# Design review: a two-helix minibinder on a DUF6985 domain

The target is a DUF6985 domain-containing protein from Bacillales, and the chain used here may be a single domain of it. The binder is a 75-residue minibinder.

Target sequence: MIENITETEYGMEGTTYCKLFDKQLRVWIADGADLEYGLFCVEALNLLNDKLIDEICQAAIAYCEDFCDDVGQEPPKIEKTSDILNYIDPTGLIIDKPKDRHKPVIHLEGNCDWELEHGIEIIIRGSQLLYLSSFNGMGAWDEPETYKDSYNYAHQVI

Starting binder sequence: MRINPLMRIYFVRAIKPIAREVLAERGLEDLGERGVADTAYSVVLRLLALDDIDDPEATVRRFAEEYVDEVARRR

The predicted pose of the binder on its target:
Amino acid sequence: MIENITETEYGMEGTTYCKLFDKQLRVWIADGADLEYGLFCVEALNLLNDKLIDEICQAAIAYCEDFCDDVGQEPPKIEKTSDILNYIDPTGLIIDKPKDRHKPVIHLEGNCDWELEHGIEIIIRGSQLLYLSSFNGMGAWDEPETYKDSYNYAHQVI
Amino acid sequence: MRINPLMRIYFVRAIKPIAREVLAERGLEDLGERGVADTAYSVVLRLLALDDIDDPEATVRRFAEEYVDEVARRR
Repeated sequence: MIENITETEYGMEGTTYCKLFDKQLRVWIADGADLEYGLFCVEALNLLNDKLIDEICQAAIAYCEDFCDDVGQEPPKIEKTSDILNYIDPTGLIIDKPKDRHKPVIHLEGNCDWELEHGIEIIIRGSQLLYLSSFNGMGAWDEPETYKDSYNYAHQVI
Repeated sequence: MRINPLMRIYFVRAIKPIAREVLAERGLEDLGERGVADTAYSVVLRLLALDDIDDPEATVRRFAEEYVDEVARRR
């Protein structure tokens, strides 16, 4: 469900509930994506399976550890993998025009406690975690070469 | 205070062609699409700190050049 839908010059905006983080997110639906595709993506967001959640958490830990080591900062304390979610605060769900409407996109951007300037960006297409790192304005439908980088922690844990 | 996430993405995408040119001019094509994205994002962050821009295209190029020159010095 997407609430408070308004039209903008770039598409539609609204809000939705995100189960993984137990909060409301802003939703941005670009022109060419339409509301039907947006609802499909929101459904996928709230049906994330445990395997994919664990992949997100492991990639987030890799990001956190690499950044903290790089700047000489103590990482937040965790006892189990899923504890990393306590240090992430997503704010937006981005729904761009799909190249394949049969694959939902979960494109999150927001804050994390270890990198205050760039935060975190997460991209899942279908059932595949494509990108997790600082916000760099990635596209959910970019060419595969875009996601092949040592700074993309999704590739390091899968 | 925080701009629309789609606007940040659109700005980054619009700047990537200039970022690509600047990286090529300095022989840094081997940084790939991540290097292009990092350059473009650094430019967007600097642009968002400005109140007024007289010549946006020239400012974008200058900011991209400053970032890429710093990257080149670290190699």

Every structure and every verdict on binding below was computed, and nothing was measured in a laboratory. Each trial made one substitution in the working design, meaning the best version so far by prediction. A substitution was carried forward only if it was predicted to improve on that version.

## The site and the starting interface

The starting binder met the target with an N-terminal loop and two helices. In the loop, L6 sat against the target's W28, A30 and I94, and P5 covered W28, I94 and E109. R2 formed a salt bridge with E109, and N4 hydrogen-bonded to E13.

On helix 1, R8 paired with E109 and lay against F135, while I9 touched I94, F135 and G137. The binder's Y10 met the target's own Y10, and R13 paired with D96. On helix 2, R34 rested on Y151 and Y41 lay against H118 and F135.

The target surface therefore offers exposed aromatic and greasy residues on its strands, acidic groups close by, and a loop around F135 to G139 that runs beside both helices.

## Trial 1: E33T

The binder was changed by E33T. What followed for predicted binding was no net effect, so E33 stayed in the working design.

E33, on helix 2, had made no lasting contact with the target. T33 hydrogen-bonded to the target's D149, and K16 gained hydrogen bonds to N136, but N4 lost its bond to E13. The new polar contacts may simply have been offset by the lost one.

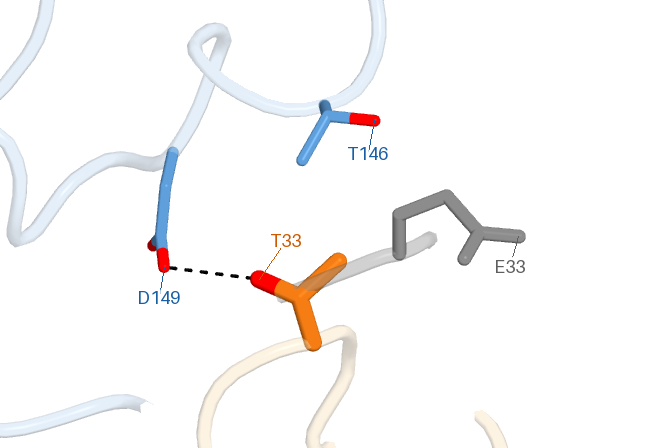
Close-up of E33T, with the old side chain in gray, the new one in orange and target residues T146 and D149 in blue. Each close-up shows one of several predicted models, with close polar atoms joined by dashes; only those that persist from model to model count as bonds in the text.

## Trial 2: L6N

Under L6N, binding to the target was predicted to be far better, and N6 entered the working design.

L6 had used its greasy side chain to cover W28, A30 and I94. N6 gave up that packing, and its backbone hydrogen-bonded to R26. Elsewhere, R8's side chain gained bonds to the backbones of G110 and H118, and I9 came to rest on W28, while N4 lost its bond to E13. A plausible reading is that a compact polar residue let the neighboring helix settle better. The asparagine side chain has no listed contact of its own, so the size of the gain is not fully explained.

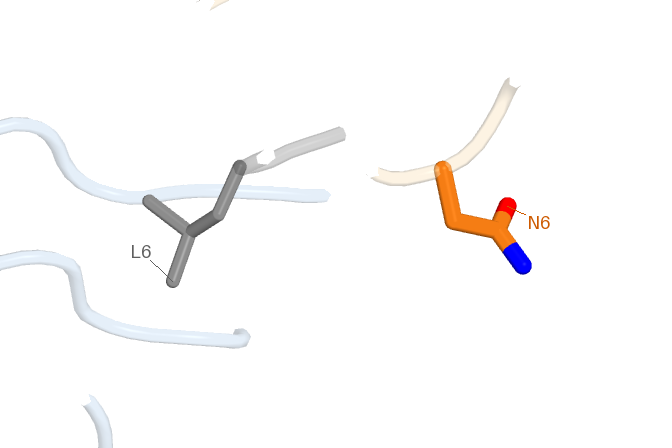
Close-up of L6N, with the old binder laid onto the new pose and no target residue near enough to be drawn.

## Trial 3: Y10R

Tried Y10R; binding to the target dropped sharply, per model. The binder kept Y10.

This helix 1 tyrosine lay against the target's Y10. R10 still touched that residue, reached W28 as well, and formed a salt bridge with E13. R34 lost its salt bridge with D149. On paper the arginine made more contacts than the tyrosine, yet the prediction went strongly against it. The likeliest reason is the loss of an aromatic ring in a spot lined by aromatic residues.

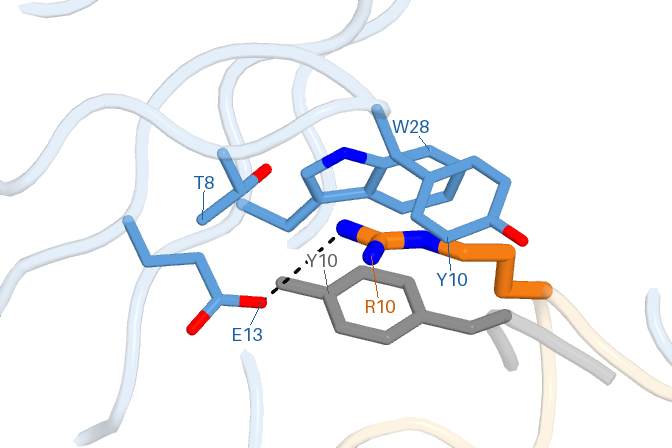
Close-up of Y10R beside target residues T8, Y10, E13 and W28.

## Trial 4: V12L

In the V12L variant, the binder's hold on the target was predicted to be weaker, and V12 was retained.

V12, on helix 1, sat against F135. L12 kept that contact and added N136, while the loop and F11 picked up contacts with R26, W28 and Y10 of the target. Against those gains, R8 lost its hydrogen bonds to the backbones of G110 and H118. The extra bulk of leucine may have shifted the helix enough to cost those bonds.

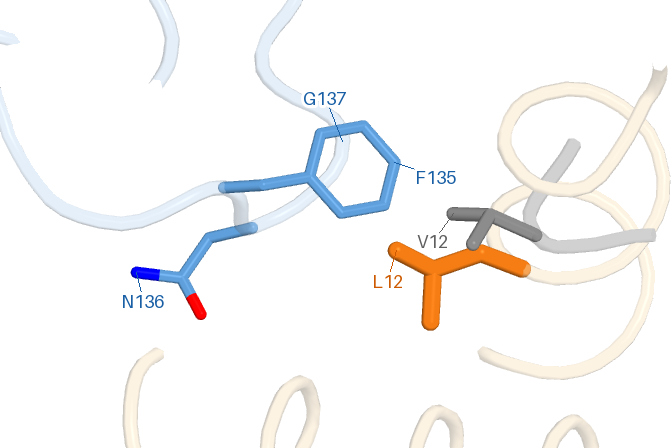
Close-up of V12L beside target residues F135, N136 and G137.

## Trial 5: N6M

Under N6M, the interface with the target was predicted to become weaker. N6 remained in place.

N6's backbone bond to R26 disappeared, and M6 laid its side chain on R26 instead. M7 gained W28 and F11 gained the target's Y10, but R34 lost M138 and D38 lost its hydrogen bond to N136. As with the original leucine, a long greasy side chain seems a poor match for this position.

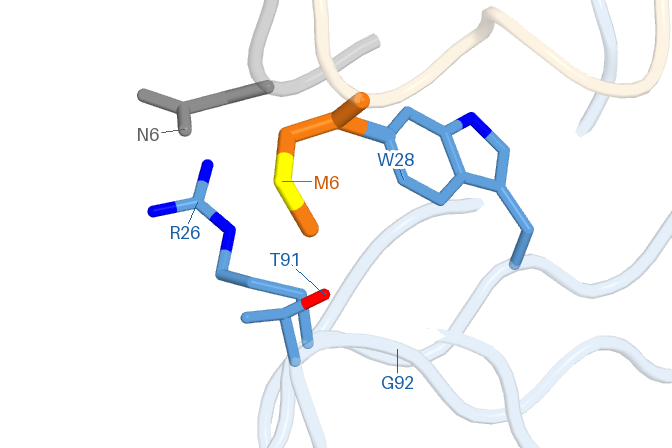
Close-up of N6M beside target residues R26, W28, T91 and G92.

## Trial 6: Y10N

When Y10N was modeled, the complex with the target was destabilized, by prediction, so Y10 stayed.

N10 still touched the target's Y10. M7 gained W28, and the backbones of R8 and I9 gained hydrogen bonds to E109. Those additions did not rescue the variant. Asparagine has neither the ring nor the surface area of tyrosine, which probably matters against an aromatic neighbor.

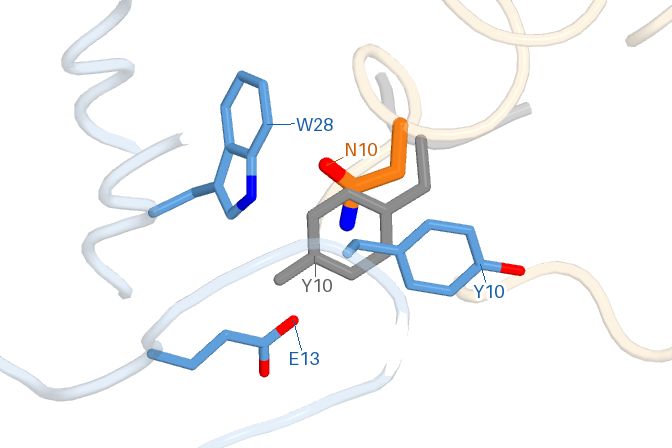
Close-up of Y10N beside target residues Y10, E13 and W28.

## Trial 7: R34K

The binder was changed by R34K. What followed for predicted binding was no net effect, and R34 was kept.

On helix 2, R34 had hydrogen-bonded to Y131, formed a salt bridge with D149 and rested on M138 and D149. K34 kept only the packing on M138 and D149. Lysine carries the same positive charge, so some attraction to D149 may have survived even without a close salt bridge.

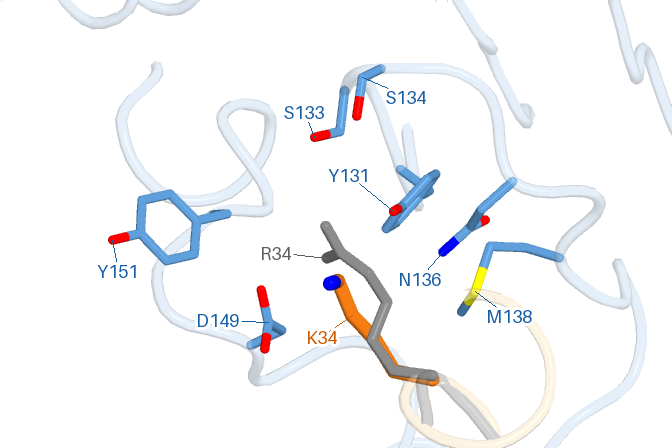
Close-up of R34K beside target residues Y131, S133, S134, N136, M138, D149 and Y151.

## Trial 8: L45K

Under L45K, predicted binding to the target was unaffected, and L45 stayed in the working design.

L45, further along helix 2, lay against E117, and K45 turned that contact into a salt bridge. The loop and F11 gained packing on R26, W28 and Y10 of the target, while R34 lost M138 and D38 lost N136. A single salt bridge may add little here, since both charges also interact well with water.

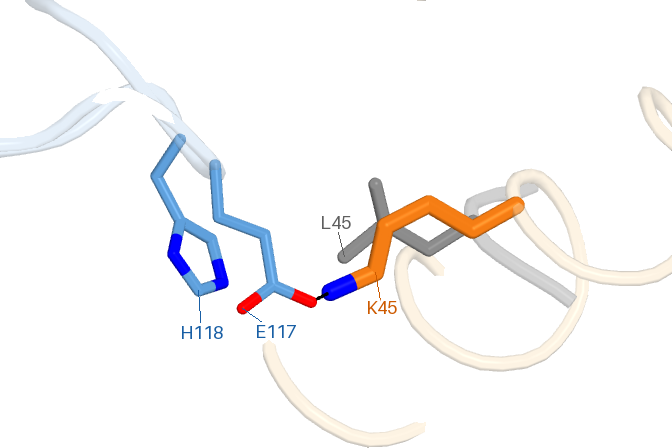
Close-up of L45K beside target residues E117 and H118.

## Trial 9: A37E

Tried A37E; binding to the target fell a long way, per model. A37 was kept.

A37 sat on N136 from helix 2. E37 kept that contact and added a hydrogen bond to the same residue, but D38's hydrogen bond to N136 and R34's contact with M138 were lost. The probable problem is a longer, charged side chain where a small one had fitted closely.

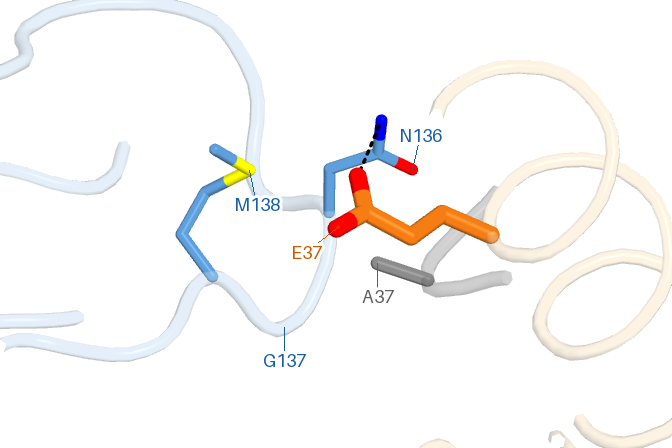
Close-up of A37E beside target residues N136, G137 and M138.

## Trial 10: R8A

In the R8A variant, the binder's hold on the target was predicted to be much weaker, so R8 stayed.

R8 did several jobs from helix 1: a salt bridge with E109, hydrogen bonds to the backbones of G110 and H118, and packing on F135. A8 made no lasting contact with the target. Alanine has neither the charge nor the reach to replace any of this, which fits the large predicted loss.

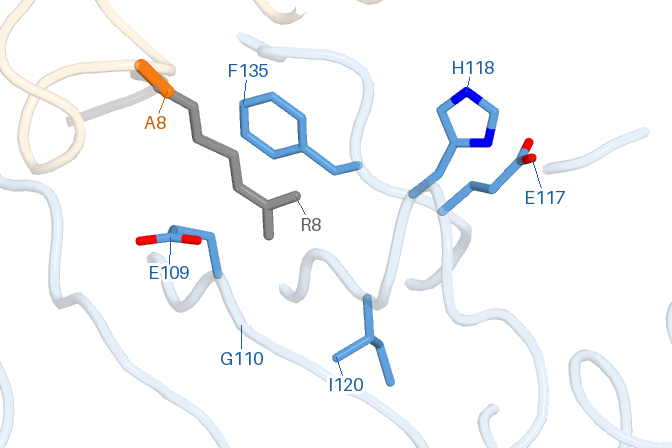
Close-up of R8A beside target residues E109, G110, E117, H118, I120 and F135.

## Trial 11: D38Y

Under D38Y, the interface with the target was predicted to become stronger, and Y38 joined N6 in the working design.

D38 had made one hydrogen bond, to N136. Y38 lay against H118 and S134 and hydrogen-bonded to S134. N6, M7 and F11 also gained packing on R26, W28 and Y10 of the target, although R8 lost its bonds to the backbones of G110 and H118. Tyrosine's larger aromatic surface, with a hydroxyl still able to hydrogen-bond, is a reasonable explanation.

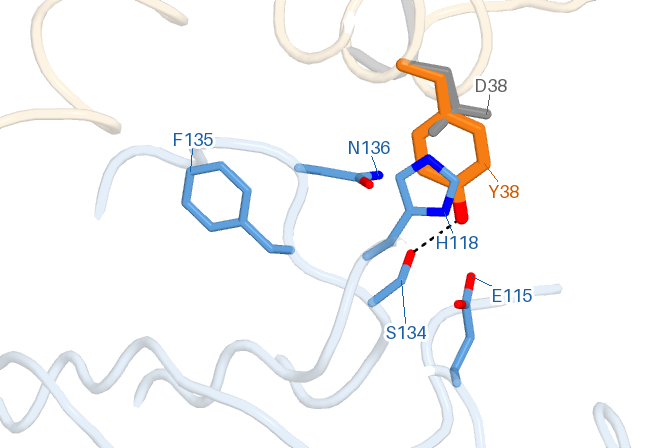
Close-up of D38Y, with the old binder laid onto the new pose, beside target residues E115, H118, S134, F135 and N136.

## Trial 12: R34S

When R34S was modeled, the complex with the target was stabilized, by prediction. S34 was carried forward alongside N6 and Y38.

In this version R34 had hydrogen-bonded to S133 and S134 and rested on Y151. S34 instead touched M138 and hydrogen-bonded to D149. R8 regained its bonds to the backbones of G110 and H118, and V12 reached G137. In exchange, R13 and K16 lost hydrogen bonds to the backbones of M138 and N136, and Y38 left H118. A shorter side chain may have let the helices sit more favorably, though the mixed contacts do not settle the point.

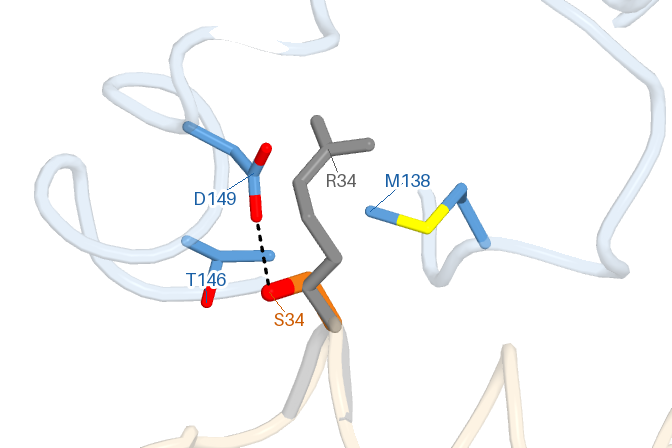
Close-up of R34S, with the old binder laid onto the new pose, beside target residues M138, T146 and D149.

## Trial 13: S34T

The binder was changed by S34T. What followed for predicted binding was impairment, and S34 was retained.

T34 touched M138 and D149, and its hydrogen bond moved from D149 to the backbone of T146. In the loop and helix 1, N4 and F11 lost the target's Y10, and M7 lost W28. Threonine is only slightly larger than serine, but the added bulk may be enough to disturb a close fit.

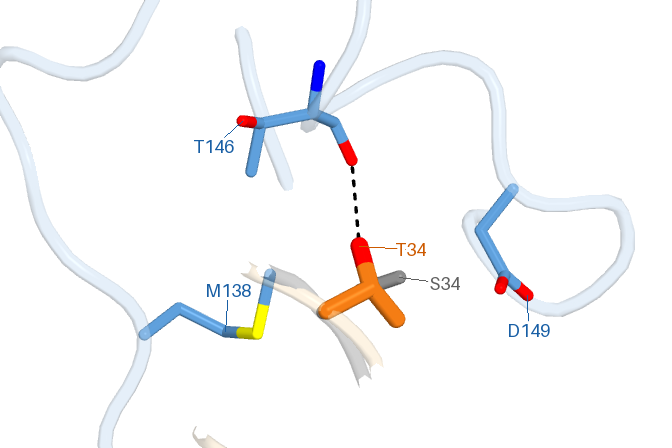
Close-up of S34T beside target residues M138, T146 and D149.

## Trial 14: Y10F

Under Y10F, predicted binding to the target was unaffected, and Y10 stayed.

Both Y10 and F10 lay against the target's Y10 and W28, with no other listed change. The two side chains differ only by a hydroxyl, so the ring appears to do the work.

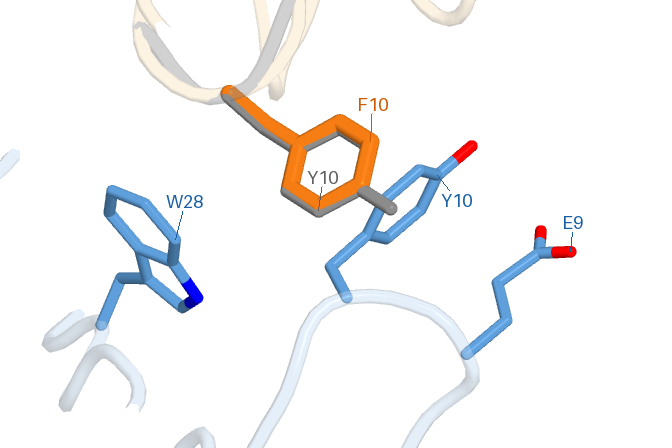
Close-up of Y10F beside target residues E9, Y10 and W28.

## Trial 15: N6Y

Tried N6Y; binding to the target dropped heavily, per model. N6 was kept.

Y6 covered E13, R26 and W28, but the backbone bond to R26 was gone. N4 and F11 lost the target's Y10, and A37 lost N136. The bulky ring gained local contact, probably at the expense of the fit around it.

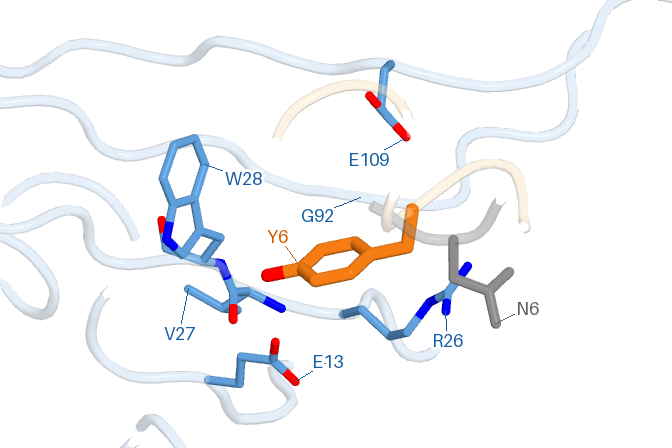
Close-up of N6Y beside target residues E13, R26, V27, W28, G92 and E109.

## Trial 16: L45F

In the L45F variant, the binder's hold on the target was predicted to be unchanged, and L45 stayed.

Both L45 and F45 rested on E117, and the only other listed change was that R13 lost its packing on W28. An acidic residue offers little for a larger greasy side chain to exploit.

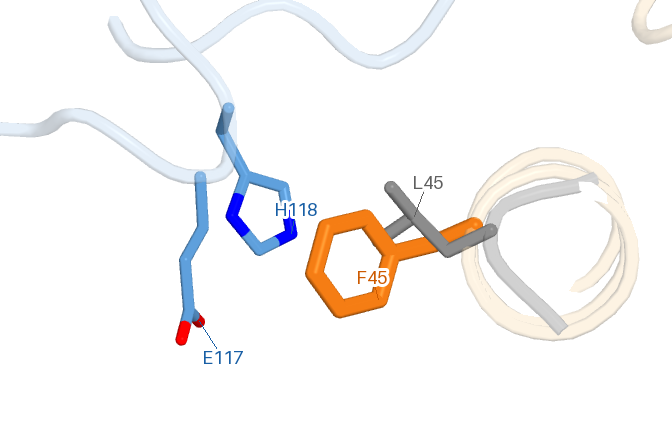
Close-up of L45F beside target residues E117 and H118.

## The final design

The best design overall is the starting binder with L6N/R34S/D38Y. It is predicted to bind far better than the start, and the model places its interface with confidence.

Final binder sequence: MRINPNMRIYFVRAIKPIAREVLAERGLEDLGESGVAYTAYSVVLRLLALDDIDDPEATVRRFAEEYVDEVARRR

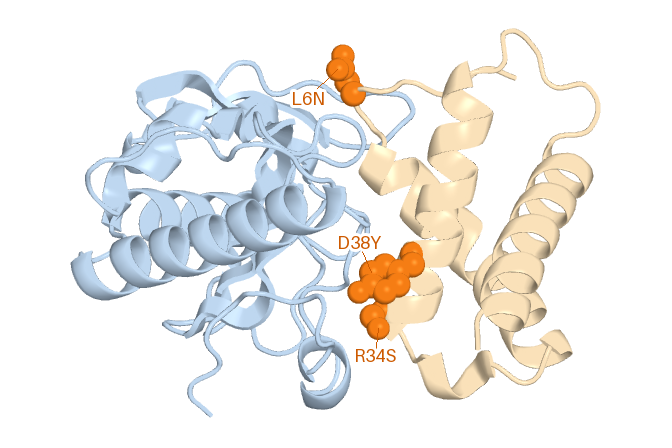
The whole final complex, with the target in pale blue, the binder in pale orange and the side chains that differ from the start as orange spheres.

## What this target wants from a binder

The predictions favor an arginine at position 8, where it can pair with E109, bond to the backbones of G110 and H118, and cover F135. Only alanine was tried there, so whether lysine would serve is unknown.

Position 10 calls for an aromatic ring against the target's Y10 and W28. Tyrosine and phenylalanine were predicted to be equivalent, while asparagine was worse and arginine much worse, even with a salt bridge to E13.

Position 6 favors compact, polar asparagine. Leucine, methionine and tyrosine all touched more of the target through their side chains, and all were predicted to bind less well.

On helix 2, the predictions favor small residues facing the loop around N136 and M138: alanine over glutamate at 37, and serine over threonine or arginine at 34. Lysine at 34 only matched arginine, in an earlier version. Position 38 benefits from tyrosine in place of aspartate. On helix 1, valine at 12 is preferred to the larger leucine.

Positions 33 and 45 look tolerant, so they are less promising places to seek affinity. The wider caution is that added contacts were a poor guide by themselves: several substitutions gained a hydrogen bond, a salt bridge or more packing and were still predicted to weaken the complex. Avoid extra bulk at 6, 12, 34 and 37, and protect the arginine at 8 and the ring at 10.